Engineer: The target is a short chain dehydrogenase-like proteobacteria domain-containing protein from Alphaproteobacteria: MSDSAPAILRVERLPGPALDAAATFHAHWAQQVGNAAKGSEFVIVVMDPAPFDHADWRRAAARDLARAHPDNCINIVAGLEGAALARMVEFLGRAPAITGQYLPLADSAPCESGSDGRLGDDDTDG

The starting minibinder is: NNIPSEVISVEMDFFYYTEKEAEKDINHIKKQMEKFFKTKAKKGKVKVEVELIGMEKVDDYGHYDFRYLIDIYIF

Computed backbone of the complex, before any changes:
Amino acid sequence: MSDSAPAILRVERLPGPALDAAATFHAHWAQQVGNAAKGSEFVIVVMDPAPFDHADWRRAAARDLARAHPDNCINIVAGLEGAALARMVEFLGRAPAITGQYLPLADSAPCESGSDGRLGDDDTDG
Amino acid sequence: NNIPSEVISVEMDFFYYTEKEAEKDINHIKKQMEKFFKTKAKKGKVKVEVELIGMEKVDDYGHYDFRYLIDIYIF
Repeated sequence: MSDSAPAILRVERLPGPALDAAATFHAHWAQQVGNAAKGSEFVIVVMDPAPFDHADWRRAAARDLARAHPDNCINIVAGLEGAALARMVEFLGRAPAITGQYLPLADSAPCESGSDGRLGDDDTDG
Repeated sequence: NNIPSEVISVEMDFFYYTEKEAEKDINHIKKQMEKFFKTKAKKGKVKVEVELIGMEKVDDYGHYDFRYLIDIYIF
């Protein structure tokens, strides 16, 4: 069990309106999650970020998928491609205490460098 | 060590009767996150902060939706 690779299911662009997105997810993607669960203890569903009016259906979907598959850990992550998404996906593939969660990643960037160095190059009053 | 190289922010929901039950789950997850993300830290240091940001009654039987913000600082 601990040696199986997690299944990563990338949900393609869903319709913009929340009702249509929920309908499309359940019509096409929910079965694919169930198929992935047959081969992996961990199933991680990756979605694009969405406005707040999608949060309720996404949370319900994550919880309902986990309830339907009690032998698996199934979670939904929403985020832009990048290091934060990749690290969270890897973490969830090793986190047996986490299932049924909808995890919208916030757009956060670390502070890396001093900001003053670039301002000196653009100073017009000198 | 005061400036993280990466910050990851997520929210989690737990459905329980009491905040104490939700705190047990979030603290367990915090420890898992600390262990995992420490392996990704260049300086071997992680800080995971959790904050209760919502508590909404979800039925007449006393269940609440406890929502937590989780910030993962990777150094």

Analyst: All structures here, and each change's effect on binding, are computed rather than measured.

Engineer: My colleague expects E6R, I8N, K40R and I72V together to weaken binding. Binder Glu6 and Lys40 form salt bridges with target Arg87 and Glu90 respectively, Ile8 rests against target Ala84 and Arg87, and Ile72 grazes target Met88. Do you agree?

Analyst: Yes, predicted binding is far weaker. The binder shifts, with Arg6 pairing with target Asp107 and Asn8 hydrogen-bonding to target Ala84. Arg40 keeps its salt bridge but approaches target Arg94. Losing an acid beside these arginines may be costly.

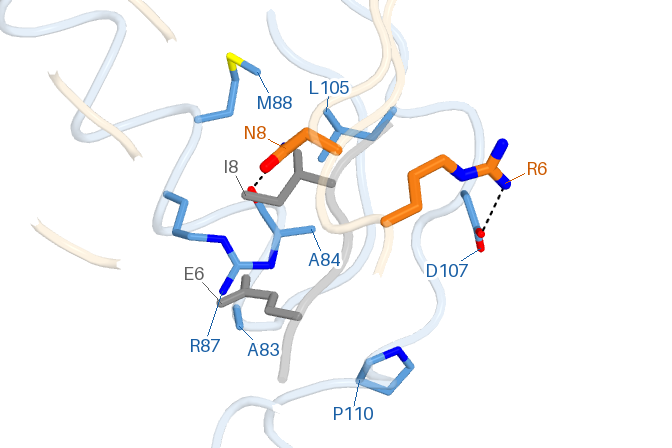
I8N and E6R near target Ala84, Arg87 and Asp107, with old side chains gray, new ones orange and target residues blue. The close-ups each come from a single predicted structure, whose polar contacts are dashed; the description keeps to bonds found in a majority of the models.

Engineer: Binder helix residues Phe36 and Phe37 together cover target Arg87, Glu90, Phe91 and Arg94. With F36Y and F37H, is binding tighter, looser or the same?

Analyst: Far looser, by prediction. The binder cannot be placed reliably, so I can only infer that this patch dislikes more polar rings.

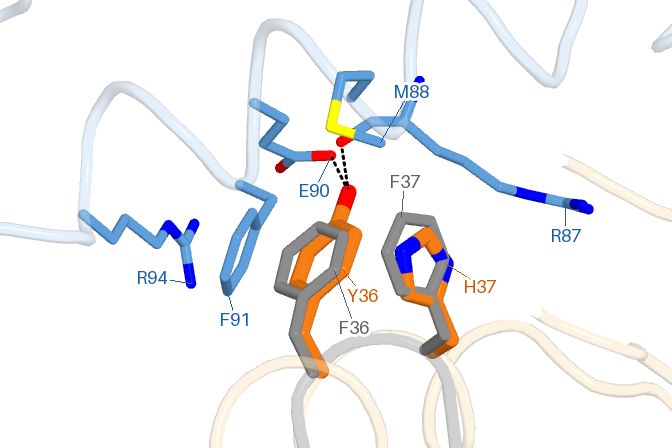
F36Y and F37H near target Arg87, Phe91 and Arg94.

Engineer: True or false: E6F, I8L, V10L and D13K boost affinity. All lie on the binder's first strand, where Val10 contacts target Met88 and Leu105, and Asp13 pairs with target Arg59.

Analyst: False; expected affinity falls sharply, with no dependable pose. Removing both acids that pair with target arginines could contribute.

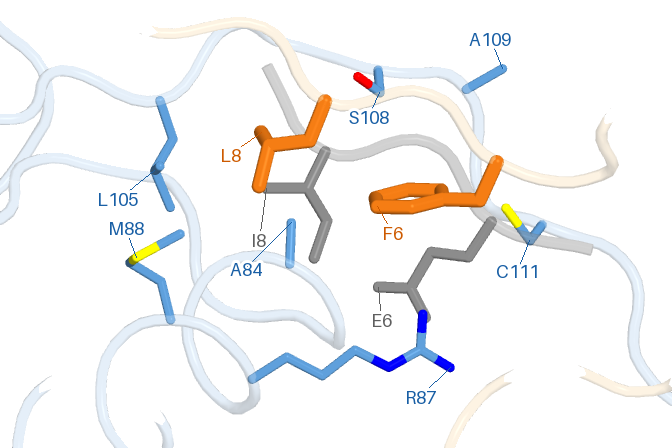
E6F and I8L near target Ala84, Arg87 and Met88.

Engineer: Rate Q32L with I72V: helps, hurts or neutral? Binder Gln32, in the helix, lies against target Phe91, while Ile72 skims target Met88.

Analyst: It helps predicted binding, and this becomes the parent sequence. Leu32 still meets target Phe91, Val72 has no steady contact, and Val10 gains target Leu103. Leucine plausibly suits the aromatic ring better than an amide does, though neither change is isolated.

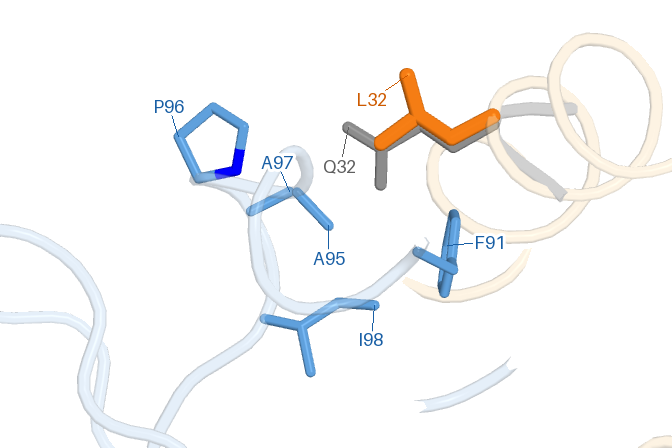
Q32L near target Phe91 and Ala95.

Engineer: Is my colleague justified in thinking E6M, D13N, I29F and F37W weaken binding? The binder's two acids pair with target Arg87 and Arg59, Ile29 touches target Ile98, and Phe37 meets target Arg87 and Phe91.

Analyst: Yes, modelled binding is much poorer, and the placement is uncertain. Lost charges and crowding are both possible causes.

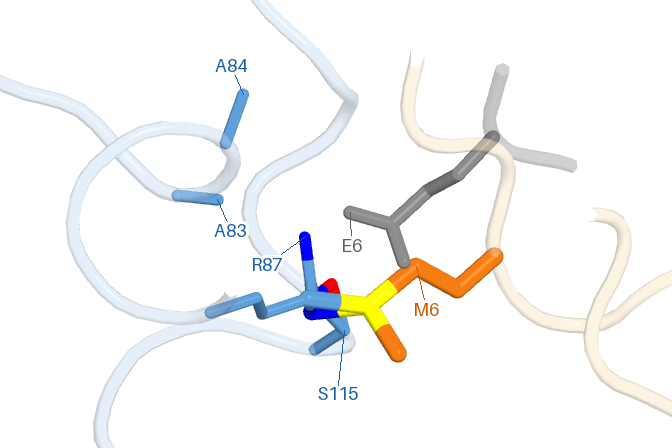
E6M near target Ala84 and Arg87.

Engineer: Your verdict on V10W with D13Q? Binder Val10 touches target Leu103, while Asp13 pairs with target Arg59 and hydrogen-bonds through its backbone to target Gln101.

Analyst: Much looser, as computed. Trp10 reaches target Met88 and Leu103, and Gln13 keeps the backbone bond but loses the salt bridge. Either that loss or tryptophan's bulk might be responsible.

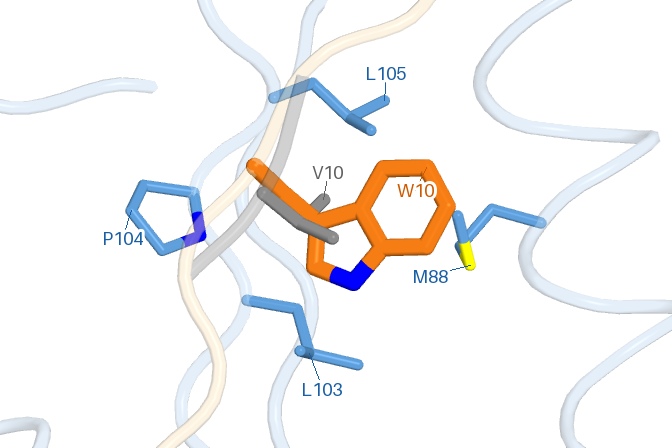
V10W near target Met88 and Leu103.

Engineer: True or false: S5N, M12Y, M33L and K40H raise affinity. Binder Ser5 has no steady contact. Met12 meets target Ile98, Gln101 and Leu103, Met33 meets target Phe91, and Lys40 pairs with target Glu90.

Analyst: False; predicted affinity drops. Tyr12 and Leu33 keep those partners, but the binder shifts and His40 makes a hydrogen bond in place of the salt bridge. A new backbone bond from binder Glu11 to target Pro104 apparently cannot compensate.

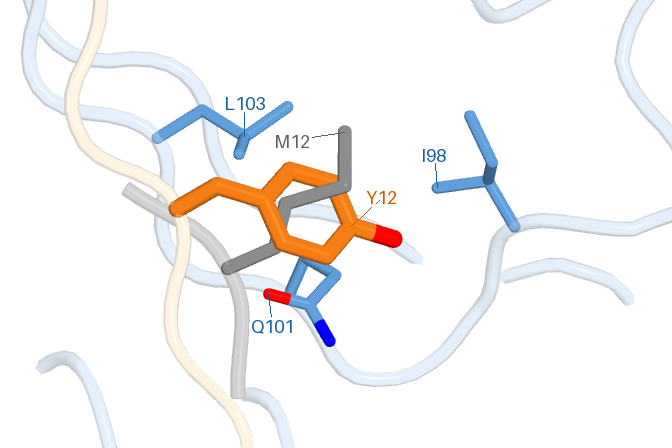
M12Y near target Ile98, Gln101 and Leu103.

Engineer: How do you rate L32M, F36R, D65Y and R67Q? Binder Leu32 and Phe36 share target Phe91. On the third strand, Asp65 has no steady partner and Arg67 sits near target Arg59.

Analyst: They hurt predicted binding badly. Arg36 hydrogen-bonds to the target backbone but brings positive charge beside target Arg94. That may outweigh removing the like-charge pairing at binder position 67.

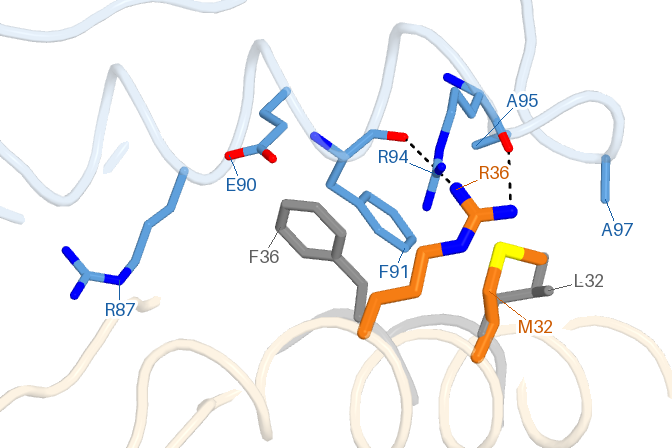
F36R and L32M near target Phe91, Arg94 and Ala95.

Engineer: My colleague suspects the design with F14V and F37N binds more poorly. Binder Phe14 brushes target Gln101, and Phe37 lies against target Arg87 and Phe91. Your opinion?

Analyst: Far more poorly, the prediction says, with no trustworthy pose. A small amide probably cannot replace the packing of Phe37, and Phe14 might support the binder's fold.

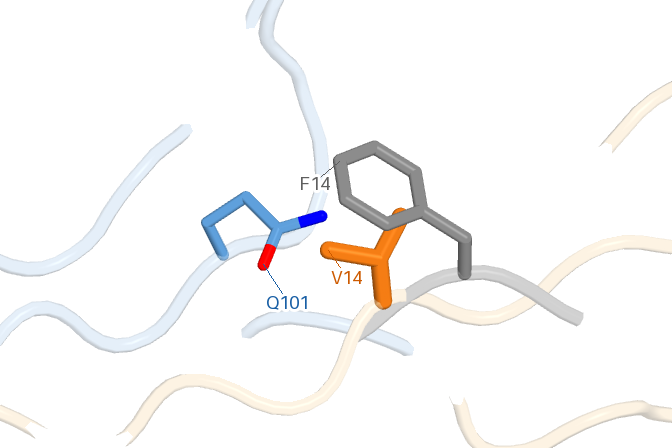
F14V near target Gln101, laid onto the earlier design's pose.

Engineer: Tighter, looser or the same with E6F, I8L, V10L and M12I? These binder strand residues currently meet target Arg87, Ala84, Leu103 and Ile98 respectively.

Analyst: Computed binding is far looser. No reliable structure explains why, though the salt bridge to target Arg87 is necessarily gone.

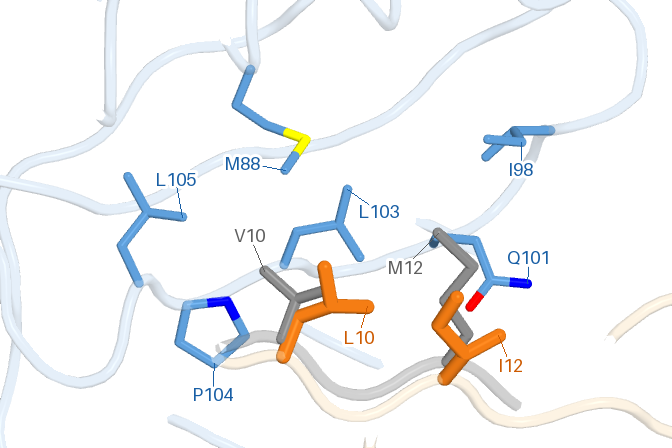
M12I and V10L near target Ile98 and Leu103, laid onto the earlier design's pose.

Engineer: True or false: V10F, D25K, V72I and I74L boost affinity. Binder Val10 touches target Leu103, and the others lack steady contacts.

Analyst: True, predicted affinity rises, and this is the new parent sequence. Phe10 spans target Met88, Leu103 and Leu105, while Lys25, in the helix, hydrogen-bonds to the backbone of target Ala97. Ile72 and Leu74 only graze the target. Fuller hydrophobic packing and the added bond may both contribute.

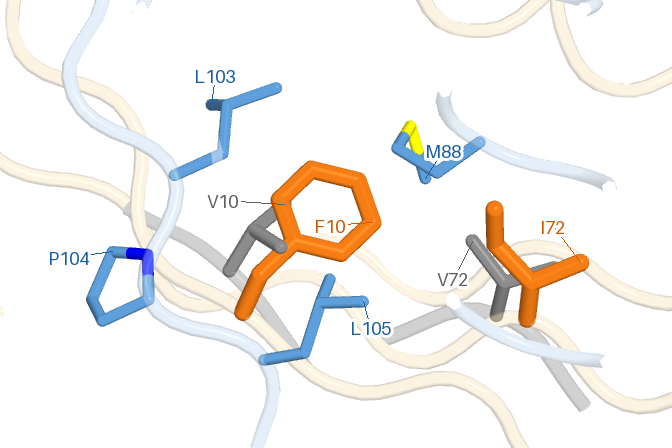
V10F and V72I near target Met88, Leu103 and Leu105.

Engineer: Does I3S with S5K help, hurt or do neither? Both sit near the binder's N-terminus without steady target contacts.

Analyst: It is about neutral in the prediction, so the parent sequence stays. Neither new residue engages the target, which is probably why.

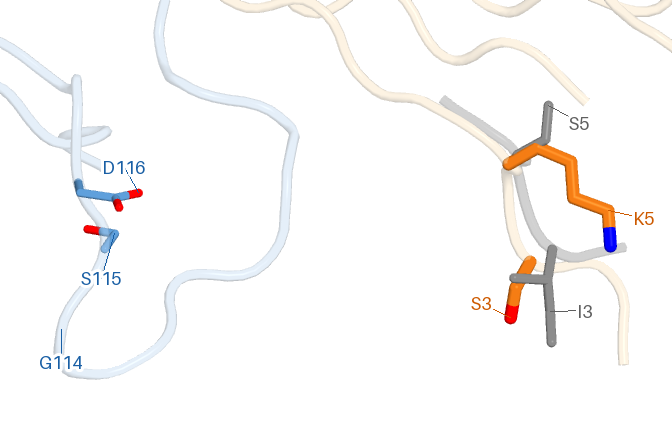
I3S and S5K with target Ser115 and Asp116.

Engineer: My colleague expects weaker binding from S9K, F10N, D13N and F36M. Binder Ser9 and Asp13 make backbone bonds to target Ala106 and Gln101, Phe10 covers the patch around target Leu103, and Phe36 meets target Glu90, Phe91 and Arg94. Is that so?

Analyst: Yes, modelled binding is far weaker. The backbone bonds survive, but Asn10 hardly reaches its patch and Met36 loses target Glu90. Reduced packing is a likely cause.

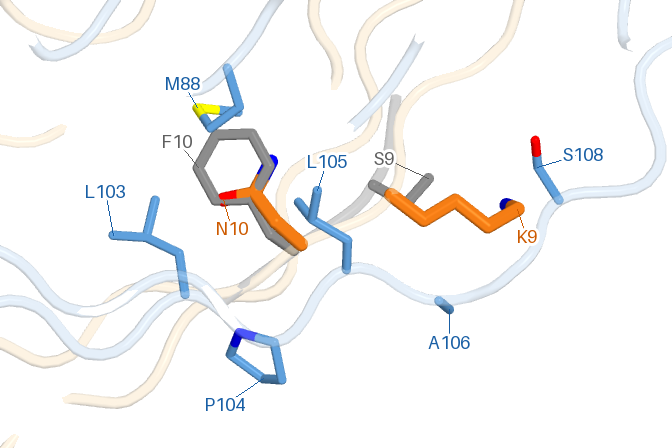
F10N and S9K near target Met88, Leu103 and Ala106.

Engineer: Give a verdict on E11W, L32F, F36N and K40H. Binder Glu11 skims the target strand around Pro104, Leu32 and Phe36 contact target Phe91, and Lys40 pairs with target Glu90.

Analyst: Much looser, as predicted. Trp11 makes little contact, Phe32 adds target Arg94 and Ala95, and Asn36 and His40 hydrogen-bond to the target helix. These seem poor substitutes for the ring of Phe36 and a salt bridge.

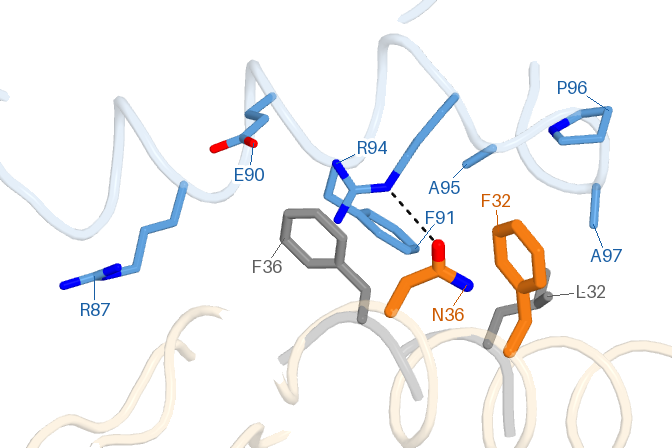
F36N and L32F near target Phe91, Arg94 and Ala95.

Engineer: True or false: E6F, I8L, D13P and K25N improve affinity. Binder Glu6 and Ile8 contact target Arg87, while Asp13 and Lys25 hydrogen-bond to target Gln101 and Ala97.

Analyst: False; expected affinity falls steeply, and the pose is unresolved. Proline may disrupt the strand, on top of the lost charge at binder position 6.

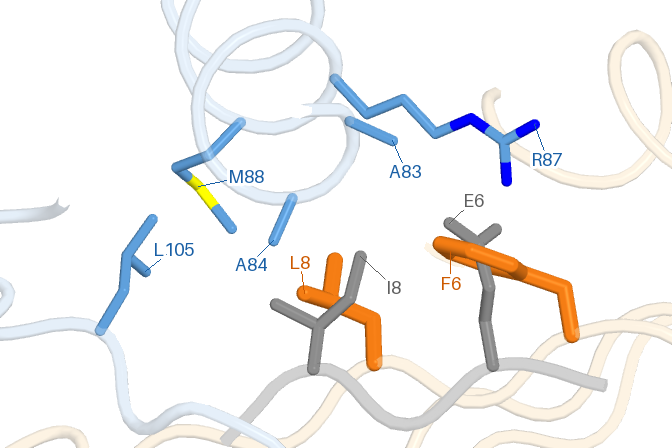
E6F and I8L near target Ala84 and Arg87.

Engineer: Rate I3S with G54L. Binder Ile3, in a loop, and Gly54, in the second strand, have no steady target partners.

Analyst: Roughly neutral for computed binding, so the parent sequence is kept. Both positions remain out of steady contact, which likely explains the tolerance.

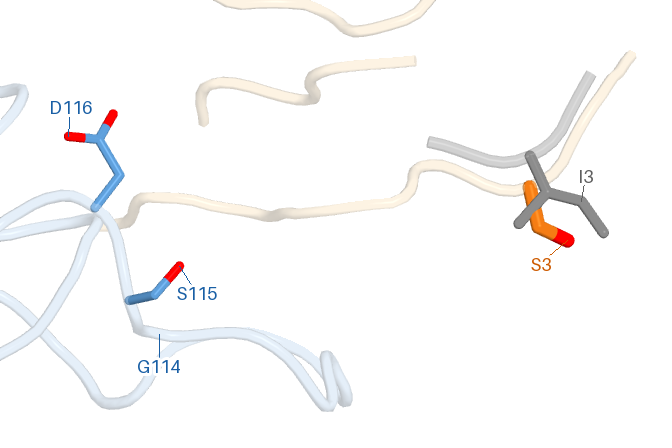
I3S with target Gly114, Ser115 and Asp116.

Engineer: Do V7Q and F36S weaken binding, as my colleague thinks? Binder Val7 brushes target Ser108, and Phe36 covers target Glu90, Phe91 and Arg94.

Analyst: Yes, predicted binding is weaker. Gln7 reaches target Cys111. Ser36 touches target Phe91 and hydrogen-bonds to target Arg94, but probably covers too little of that helix.

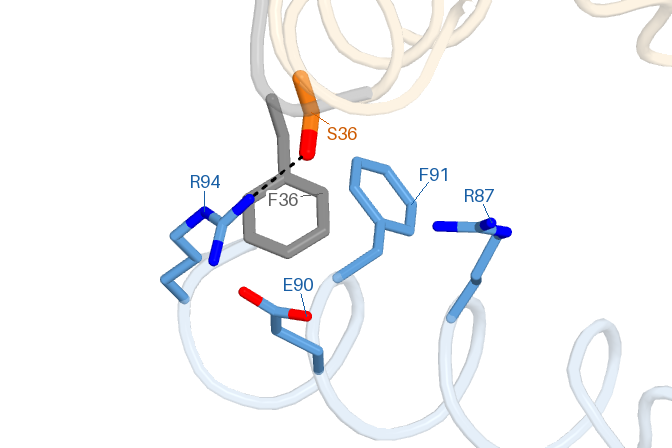
F36S near target Glu90, Phe91 and Arg94.

Engineer: Which design is best overall?

Analyst: The one carrying V10F, D25K, Q32L and I74L, with isoleucine restored at position 72. It is predicted to bind far better than the start, with a confidently modelled interface: NNIPSEVISFEMDFFYYTEKEAEKKINHIKKLMEKFFKTKAKKGKVKVEVELIGMEKVDDYGHYDFRYLIDIYLF

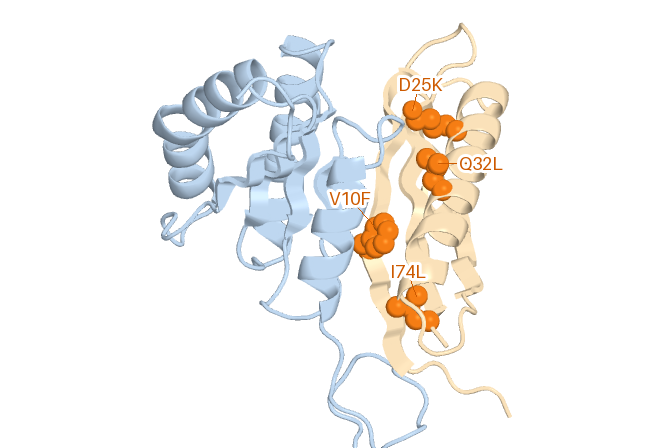
The final complex, with the target pale blue, the binder pale orange and side chains that differ from the start as orange spheres.

Engineer: What does this target want from a binder?

Analyst: Changes came in groups, so individual preferences are inferred. On the binder's first strand, the predictions favor an acid at 6 for target Arg87, and nonpolar Ile8, Phe10 and Met12 against target Ala84, Met88, Ile98, Leu103 and Leu105. Binder Ser9 and Asp13 supply backbone hydrogen bonds. Every design replacing Asp13 fares much worse, although its salt bridge is absent from the final model.

On the binder's helix, they favor hydrophobic Leu32, Met33, Phe36 and Phe37 around target Phe91, Ile29 against target Ile98, and lysines at 25 and 40 for target Ala97 and Glu90. They disfavor polar replacements at binder positions 10, 36 and 37, positive charge beside target Arg94, and giving up the salt bridges of Glu6 or Lys40.